The starting design is a 64-residue helical minibinder directed at a DUF4304 domain-containing protein from Bacteroidota. All structures and binding effects described here are computed predictions, not measurements.

Target sequence: MALPEHSKIINKVARGIFKEYGIERKGQSRTWLDDQYWYTTIIEFQPFKDRQGTCLNVGINFHWYEQEYFSFDIGNRESDFIDFKSEKQFQSEMESLTEKALKLTIELRKKMADLKSAEQTIINHKFTSDNLWGNYHRAIICGLNNEPKKSDKYFNEILKNDFDAPWAKKLKDRILVLKTDLNNVAKFQNNIDRIIERTRKEKKLKEIEIKNVW

Starting binder: SFLARYYDDPGDQEMARSRALSALRDHPGDLLAVAEALDDGASEEFARRFLDELEETGELEEFR

Folding the sequences together gives this model.
């Protein structure tokens, strides 16, 4: 069976708008990536198993904790479901939706362009897992910004957690290692660089020339 | 894989899996969160079948 018409429209519109911004399609998918090395903005025109159409998801995935899957660490559902009803209707709606996705992505690039602005964005964000993974992100950005007391405070909030599952032990062990270098920003930054390199490899991300902002 | 029955493109299968694993990470033990992450309005049974596959491959343990 040939690719459904609504999927063809999404791919054509997204390629046309995203090309000049270096935003690339993730393999054969409805997902587009803005890979900024230490984070990736995920733009997903989510497919649904029983419906022709899409919803837009846009979010940042940070690469400073090893995992092989993508996550929306800062992100939202950005549209209601848009049904495919006709070629003309759907093309017009996908043009508008893709321009919205581009605008959000460029705004995120600006927020993440320097460590101080990135810190304010991350610290103030209300994460889904706010008192666990949210505090991990806050602790990392503060450490990268040479704010060891703030970073230590966020790490310690995580360590107070009494989860005893394998994922929690792994996270706590990571935190104990990272805390040892909080007062040496260059070493802390180097440790994060290595985590990013391993994580990018696990996620099978392309090698790119963009580098960290620290 | 279970997801291959519902999503033709491999990258879409990978992203549905990614959304589900992210939900497991953020909401340990919340089957409804996993179901919603897989597909809007998905049943808890749909999510459970996904988790059964993860258990069969040994991948579920790191999310417990």
């Amino acid at each position: 069976m040939a690719l459904p018409e609504h999927s063809k429209i999404i791919n054509k519109v997204a390629r046309g708008i995203f090309k000049e911004y270096g935003i690339e399609r993730k393999g054969q998918s409805r997902t587009w990536l803005d890979d900024q090395y230490w984070y990736t903005t995920i733009i997903e025109f989510q497919p649904f198993k029983d419906r022709q159409g899409t919803c837009l998801n846009v979010g940042i995935n940070f690469h400073w904790y090893e995992q092989e899957y993508f996550s929306f660490d800062i992100g939202n559902r950005e549209s209601d479901f848009i049904d495919f009803k006709s070629e003309k209707q759907f093309q017009s709606e996908m043009e508008s939706l893709t321009e919205k996705a581009l605008k959000l992505t460029i705004e995120l690039r600006k927020k993440m362009a320097d460590l101080k602005s990135a810190e304010q964005t991350i610290i103030n964000h209300k994460f889904t897992s706010d008192n666990l993974w949210g505090n991990y992100h806050r602790a990392i950005i503060c450490g990268l910004n040479n704010e060891p007391k703030k970073s230590d405070k966020y790490f310690n909030e995580i360590l107070k957690n009494d989860f005893d599952a394998p994922w929690a032990k792994k996270l706590k062990d990571r935190i104990l290692v990272l805390k040892t270098d909080l007062n040496n920003v260059a070493k802390f930054q180097n440790n994060i660089d290595r985590i990013i390199e391993r994580t990018r490899k696990e996620k099978k991300l392309k090698e790119i020339e963009i580098k960290n902002v620290w | 894989s279970f997801l291959a029955r519902y999503y033709d493109d491999p990258g879409d299968q990978e992203m549905a899996r990614s959304r589900a694993l992210s939900a497991l990470r953020d909401h340990p033990g919340d089957l409804l969160a996993v179901a919603e992450a897989l597909d809007d309005g998905a049943s808890e049974e749909f999510a459970r079948r996904f988790l059964d596959e993860l258990e069969e491959t040994g991948e579920l343990e790191e999310f417990r």

The binder lays its second helix across the target's loops and strands. Along this helix, Glu14, Arg17, Arg19 and Arg25 form salt bridges with target Lys26, Glu68, Glu44 and Asp73, respectively, while Met15 and Leu21 rest against target Phe70 and Tyr69. To one side, binder Tyr6, Tyr7, Asp40 and Phe46 meet the target loop running from Pro47 to Lys49. Every mutation is in the binder, and each variant is compared with the parent sequence, meaning the best design so far.

Q: True or false: E14Q with M15A strengthens predicted binding to the target.

A: False; predicted binding gets much weaker. In helix 2, Gln14 cannot keep the salt bridge to target Lys26, and Ala15 gives up methionine's packing against target Lys26, Thr31 and Phe70. Binder Gly11 and Ser18 also lose their hydrogen bonds to the target backbone. Either mutation, or both, could be responsible.

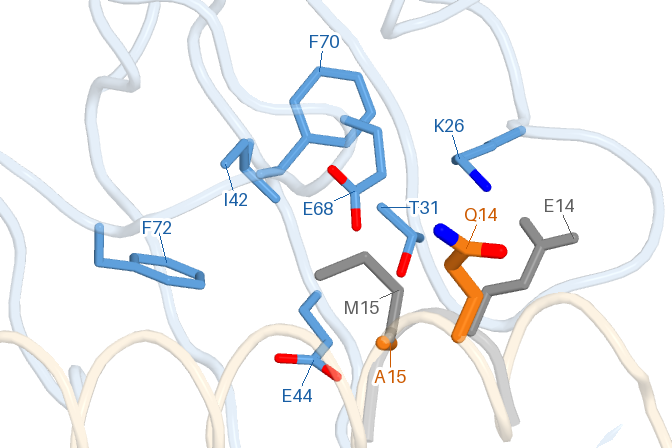
E14Q and M15A are shown near target Lys26, Thr31 and Phe70, with old side chains gray, new ones orange and target residues blue. These views use one predicted model apiece and draw its polar contacts as dashes; some don't hold up in repeat predictions, and the text doesn't count them.

Q: Is F63K harmful or helpful to modelled binding?

A: Harmful, apparently. Phe63, in binder helix 5, lies against target Tyr69, whereas lysine forms a salt bridge with target Glu68. An ion pair that competes with water may be a poor exchange for aromatic packing.

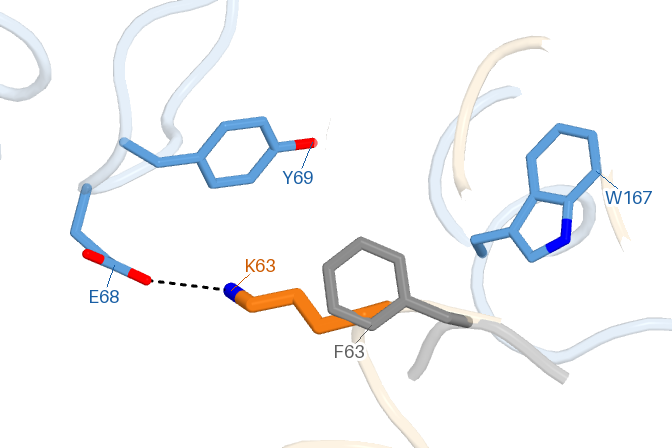
F63K is shown with target Glu68, Tyr69 and Trp167.

Q: In terms of predicted binding, is Y7K with F46G an improvement or a regression over the parent sequence?

A: A regression. Lys7, in a binder loop, keeps tyrosine's contact with target Pro47 and adds a hydrogen bond to its backbone, but Gly46 in helix 4 loses phenylalanine's packing against target Lys49. Glycine may also loosen that helix, though the effects of the two mutations cannot be separated.

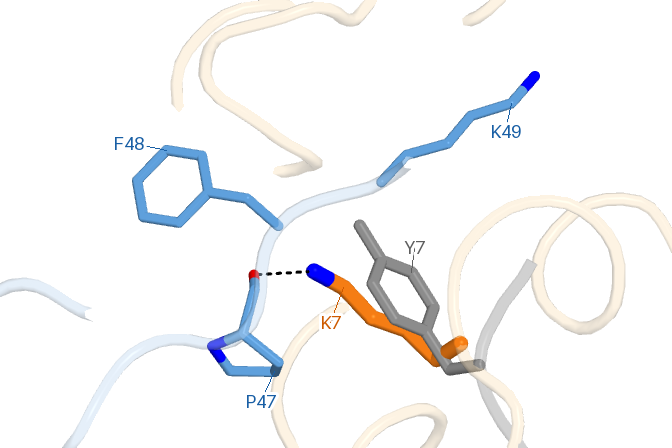
Y7K is shown beside target Pro47, Phe48 and Lys49.

Q: Is computed binding to the target enhanced by the R19E variant?

A: No, greatly diminished. Arg19 in helix 2 lies against target Glu44 and Gln46 and pairs its positive charge with Glu44. With glutamate there, the binder cannot be placed reliably, so its new contacts are unknown. Replacing an attraction with repulsion between two acids is a likely cause.

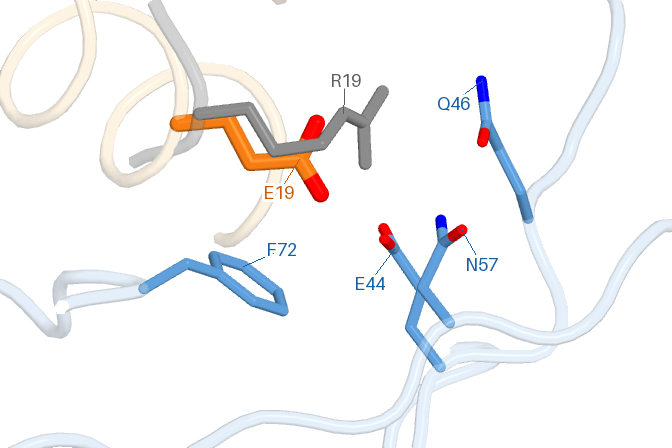
R19E is shown with target Glu44, Gln46, Asn57 and Phe72.

Q: Is M15Y expected to make this design a weaker binder of the target?

A: Yes, much weaker in the prediction. Binder Met15 fits among target Lys26, Thr31 and Phe70, and the tyrosine variant has no dependable modelled placement. Together with the earlier alanine variant, this suggests a site suited to a flexible, medium-sized hydrophobic side chain, with little room for a rigid ring.

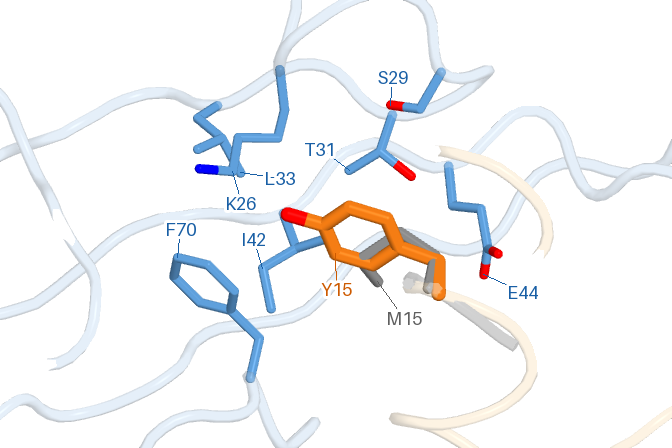
M15Y is shown among target Lys26, Thr31, Ile42, Glu44 and Phe70.

Q: Does D8E impair predicted binding to the target?

A: No, it improves predicted binding, and D8E enters the parent sequence. Asp8, in a binder loop, has no lasting target contact, while the longer glutamate just grazes target Met1 and Ala2. Elsewhere, binder Glu62 comes to rest against target Trp167. Extra reach may help, but such light contacts offer only a tentative explanation.

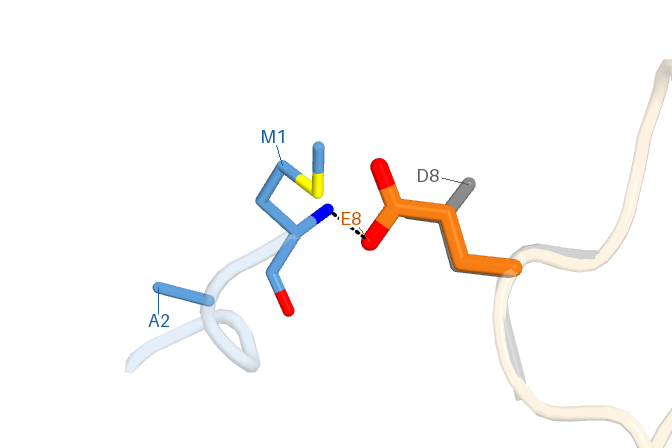
D8E is shown near target Met1 and Ala2.

Q: True or false: A42S strengthens modelled binding to the target.

A: True, modelled binding improves, and A42S is carried forward. Ala42, in a binder loop, makes no consistent contact, whereas serine brushes target Lys49. A hydroxyl may suit that charged neighbour better, although the contact is faint and binder Glu62 loses its packing against target Trp167.

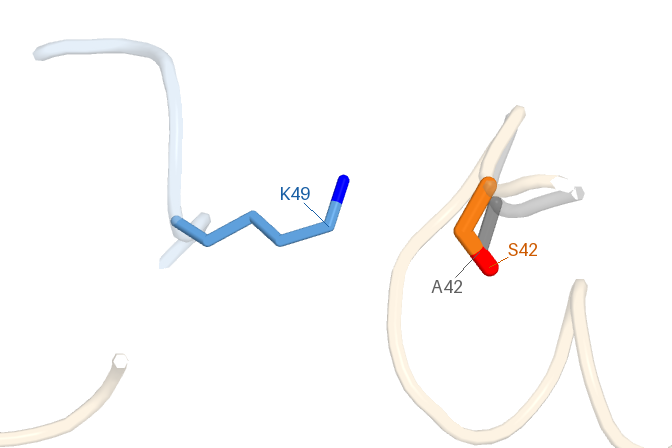
A42S is shown beside target Lys49.

Q: Is D40P harmful or helpful to predicted binding?

A: Very harmful, apparently. Asp40, in a binder loop, rests against target Phe48 and forms a salt bridge with target Arg77. Proline keeps only the packing, and binder Arg19 trades its packing against target Glu44 and Gln46 for Phe72. The missing charge probably matters, and proline may also distort the loop.

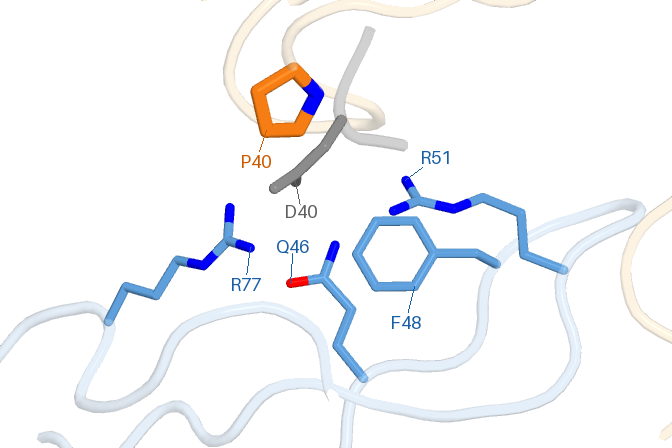
D40P is shown with target Gln46, Phe48, Arg51 and Arg77.

Q: In terms of computed binding, is the D39R variant an improvement or a regression over the parent sequence?

A: A large regression. In the parent sequence, loop residue Asp39 nestles against target Phe48 and Lys49 and hydrogen-bonds to the Lys49 backbone. Arginine holds none of these contacts. A long, positive side chain seems poorly matched to a site beside a lysine.

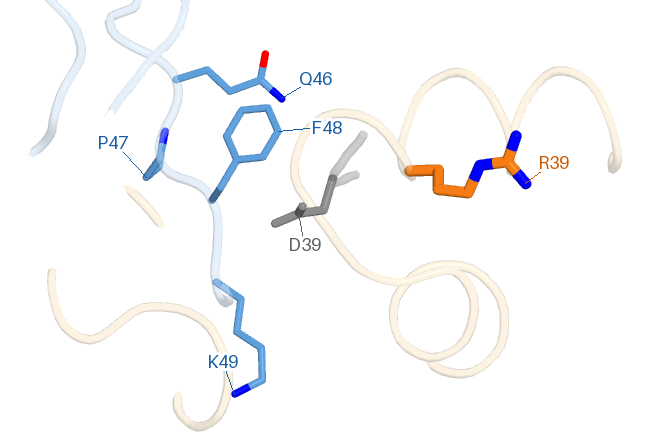
D39R is shown with target Gln46, Pro47, Phe48 and Lys49.

Q: Is predicted binding to the target enhanced by the P10N variant?

A: No, sharply diminished. Pro10, at the start of helix 2, only skims target Gln28, and asparagine has no stable contact. However, neighbouring Gly11 loses its backbone hydrogen bond to Gln28, and binder Tyr7 leaves target Lys49. Proline may serve by holding the binder backbone in position.

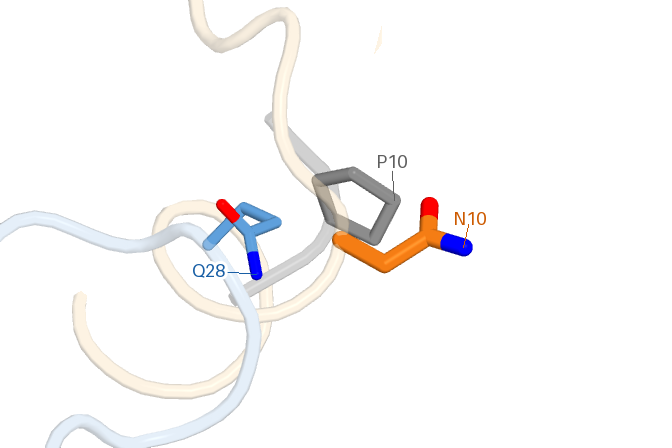
P10N is shown near target Gln28.

Q: Does D40N make this design a weaker predicted binder of the target?

A: Yes, weaker in the model. Asparagine keeps the binder loop against target Phe48 but loses the salt bridge to target Arg77. Because it has nearly the shape of aspartate, this points to the charge itself. The larger penalty for proline suggests an added cost to the backbone.

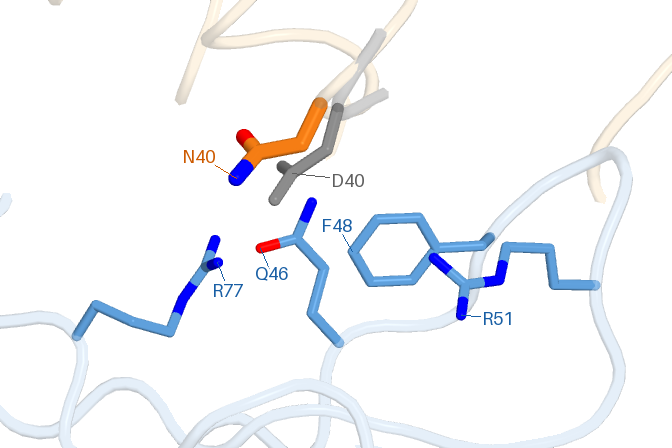
D40N is shown with target Gln46, Phe48, Arg51 and Arg77.

Q: Does D9N impair computed binding to the target?

A: No; computed binding is left essentially intact, and the parent sequence keeps Asp9. Both residues at this binder loop position lie against target Gln28. With a neutral partner and no salt bridge to lose, the charge appears dispensable.

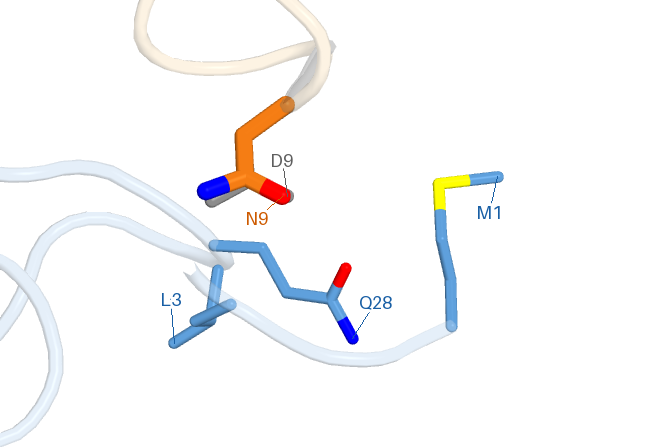
D9N is shown near target Met1, Leu3 and Gln28.

Q: True or false: R17K strengthens predicted binding to the target.

A: False; predicted binding gets far weaker. Arg17 in helix 2 forms a salt bridge with target Glu68, but lysine finds no steady partner despite having the same charge. Binder Tyr7 also loses its packing against target Pro47 and Lys49. Arginine's longer reach and broad guanidinium group may be what this site needs.

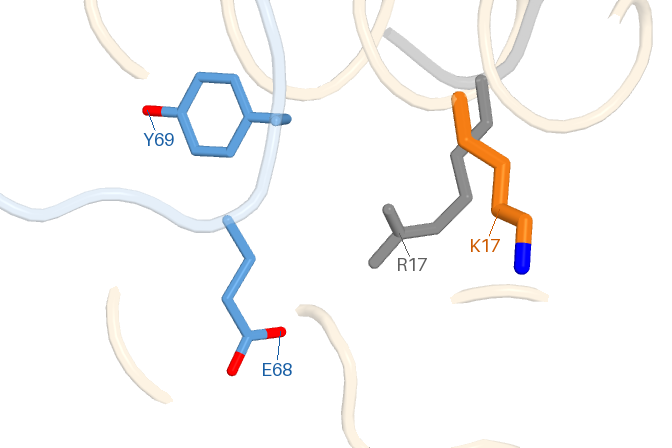
R17K is shown beside target Glu68 and Tyr69.

Q: Is R17M harmful or helpful to modelled binding?

A: Very harmful, apparently. Methionine is long but uncharged, and it offers no lasting contact in place of the salt bridge to target Glu68. Binder Ser22 also loses its hydrogen bond to the backbone of target Phe70. Neither a flexible chain nor a positive charge alone seems able to replace arginine.

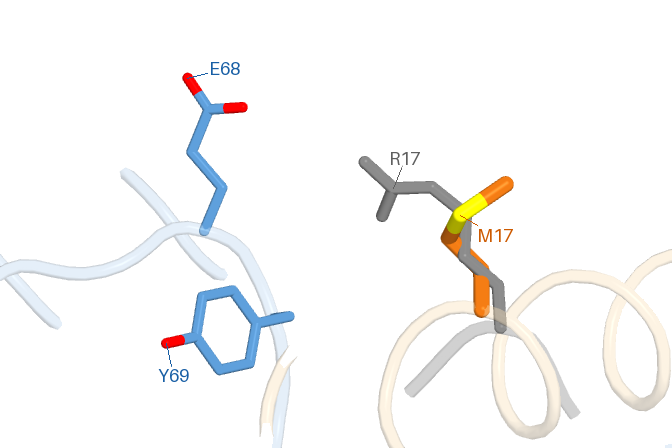
R17M is shown beside target Glu68 and Tyr69.

Q: In terms of predicted binding, is A20G with R49D an improvement or a regression over the parent sequence?

A: An improvement, and both mutations are kept. Binder positions 20 in helix 2 and 49 in helix 4 make no sustained target contact before or after, so contacts do not explain the result. Altered helix packing or overall charge could contribute, but neither mutation can be credited alone.

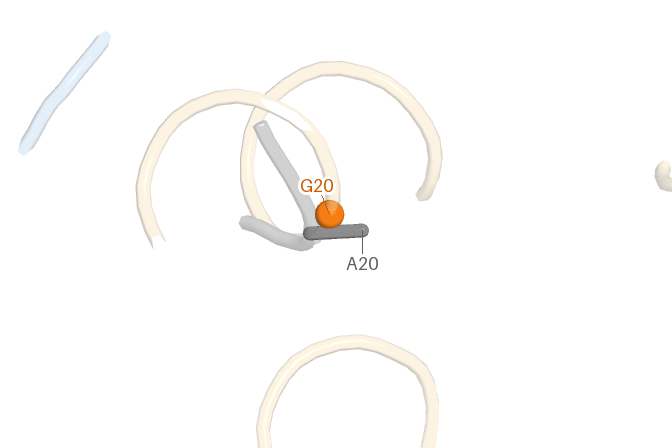
A20G is shown with no target residue close enough to be drawn.

Q: Is modelled binding to the target enhanced by the D12F variant?

A: No, greatly diminished. Asp12 in helix 2 sits against target Ser29 and Pro47 and hydrogen-bonds to the backbone of target Arg30. With phenylalanine, the binder's position becomes uncertain. The ring cannot supply that hydrogen bond and is probably too bulky for the site.

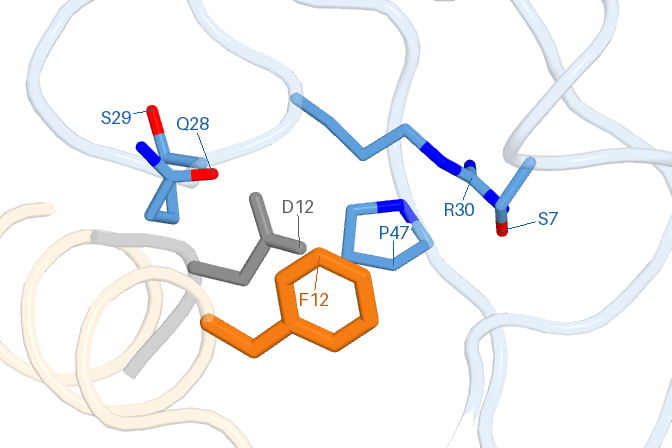
D12F is shown among target Gln28, Ser29, Arg30 and Pro47.

Q: Is R19Q with D26G expected to make this design a weaker binder of the target?

A: Yes, far weaker in the prediction. In helix 2, Gln19 loses the salt bridge to target Glu44 and only grazes it and Phe72, while Gly26 gives up light contacts with target Thr128, Ser129 and Trp133. A new salt bridge from binder Asp39 to target Arg77 does not compensate. Given R19E, losing Arg19 is a plausible cause, though D26G may contribute.

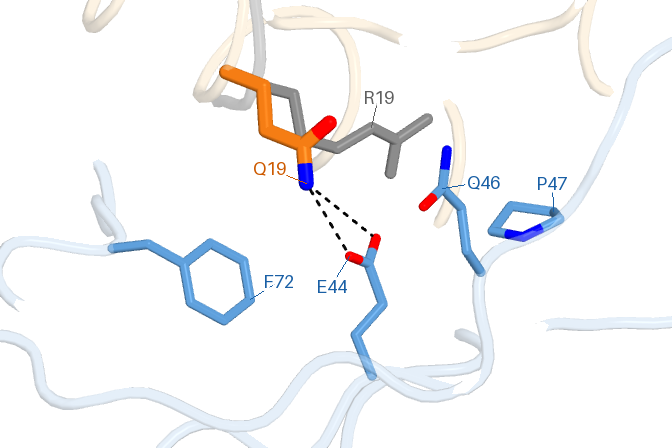
R19Q is shown with target Glu44, Gln46, Pro47 and Phe72.

Q: Does Y7W with D39E impair predicted binding to the target?

A: No; predicted binding stays about the same, and neither loop mutation is kept. Trp7 retains packing against target Pro47 and Lys49, loses Phe48 and adds a hydrogen bond to the Pro47 backbone. Glu39 preserves aspartate's contacts and adds a salt bridge to target Lys49. Binder Gly11 loses its hydrogen bond to target Gln28, so gains and losses may cancel.

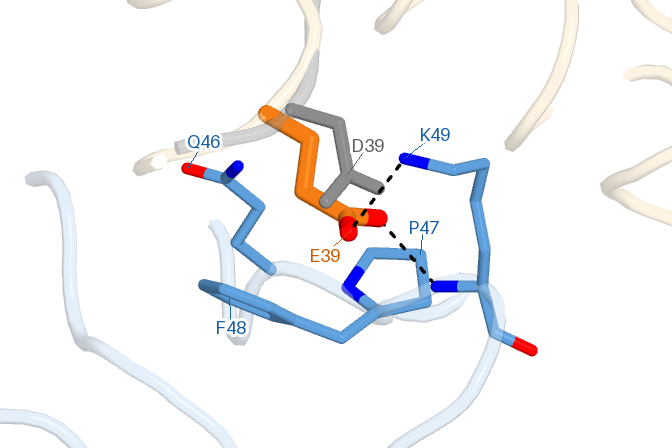
D39E is shown with target Gln46, Pro47, Phe48 and Lys49.

The best design overall carries D8E, A20G, A42S and R49D. It is predicted to bind much better than the starting design, and its interface is modelled with confidence.

Final binder: SFLARYYEDPGDQEMARSRGLSALRDHPGDLLAVAEALDDGSSEEFARDFLDELEETGELEEFR

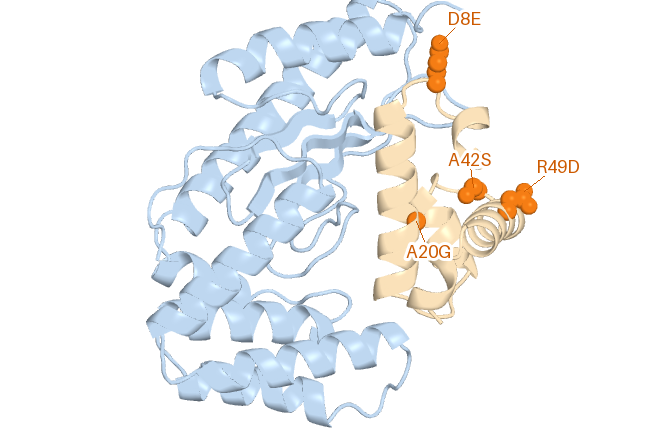
The whole final complex is shown with the target pale blue, the binder pale orange and the side chains that differ from the start as orange spheres.

The predictions favor a binder whose second helix carries the interface. That means arginines at positions 17 and 19 facing target Glu68 and Glu44, a flexible hydrophobic residue such as Met15 beside target Thr31 and Phe70, and a small hydrogen-bond acceptor such as Asp12 at the backbone of target Arg30. Binder Pro10 is also favored, perhaps because it positions Gly11 against target Gln28. The salt bridges from binder Glu14 and Arg25 persist in the final design, though no variant isolates their value.

Around that helix, the predictions favor acidic residues at binder positions 39 and 40, facing target Lys49 and Arg77, and an aromatic ring at position 63 against target Tyr69. Binder position 9 tolerates asparagine, and Trp7 and Glu39 are tolerated together. The predicted gains come from positions with little or no direct target contact. The changes to avoid are removing or reversing paired charges, putting bulky rings at positions 12 or 15, and assuming that lysine can stand in for Arg17.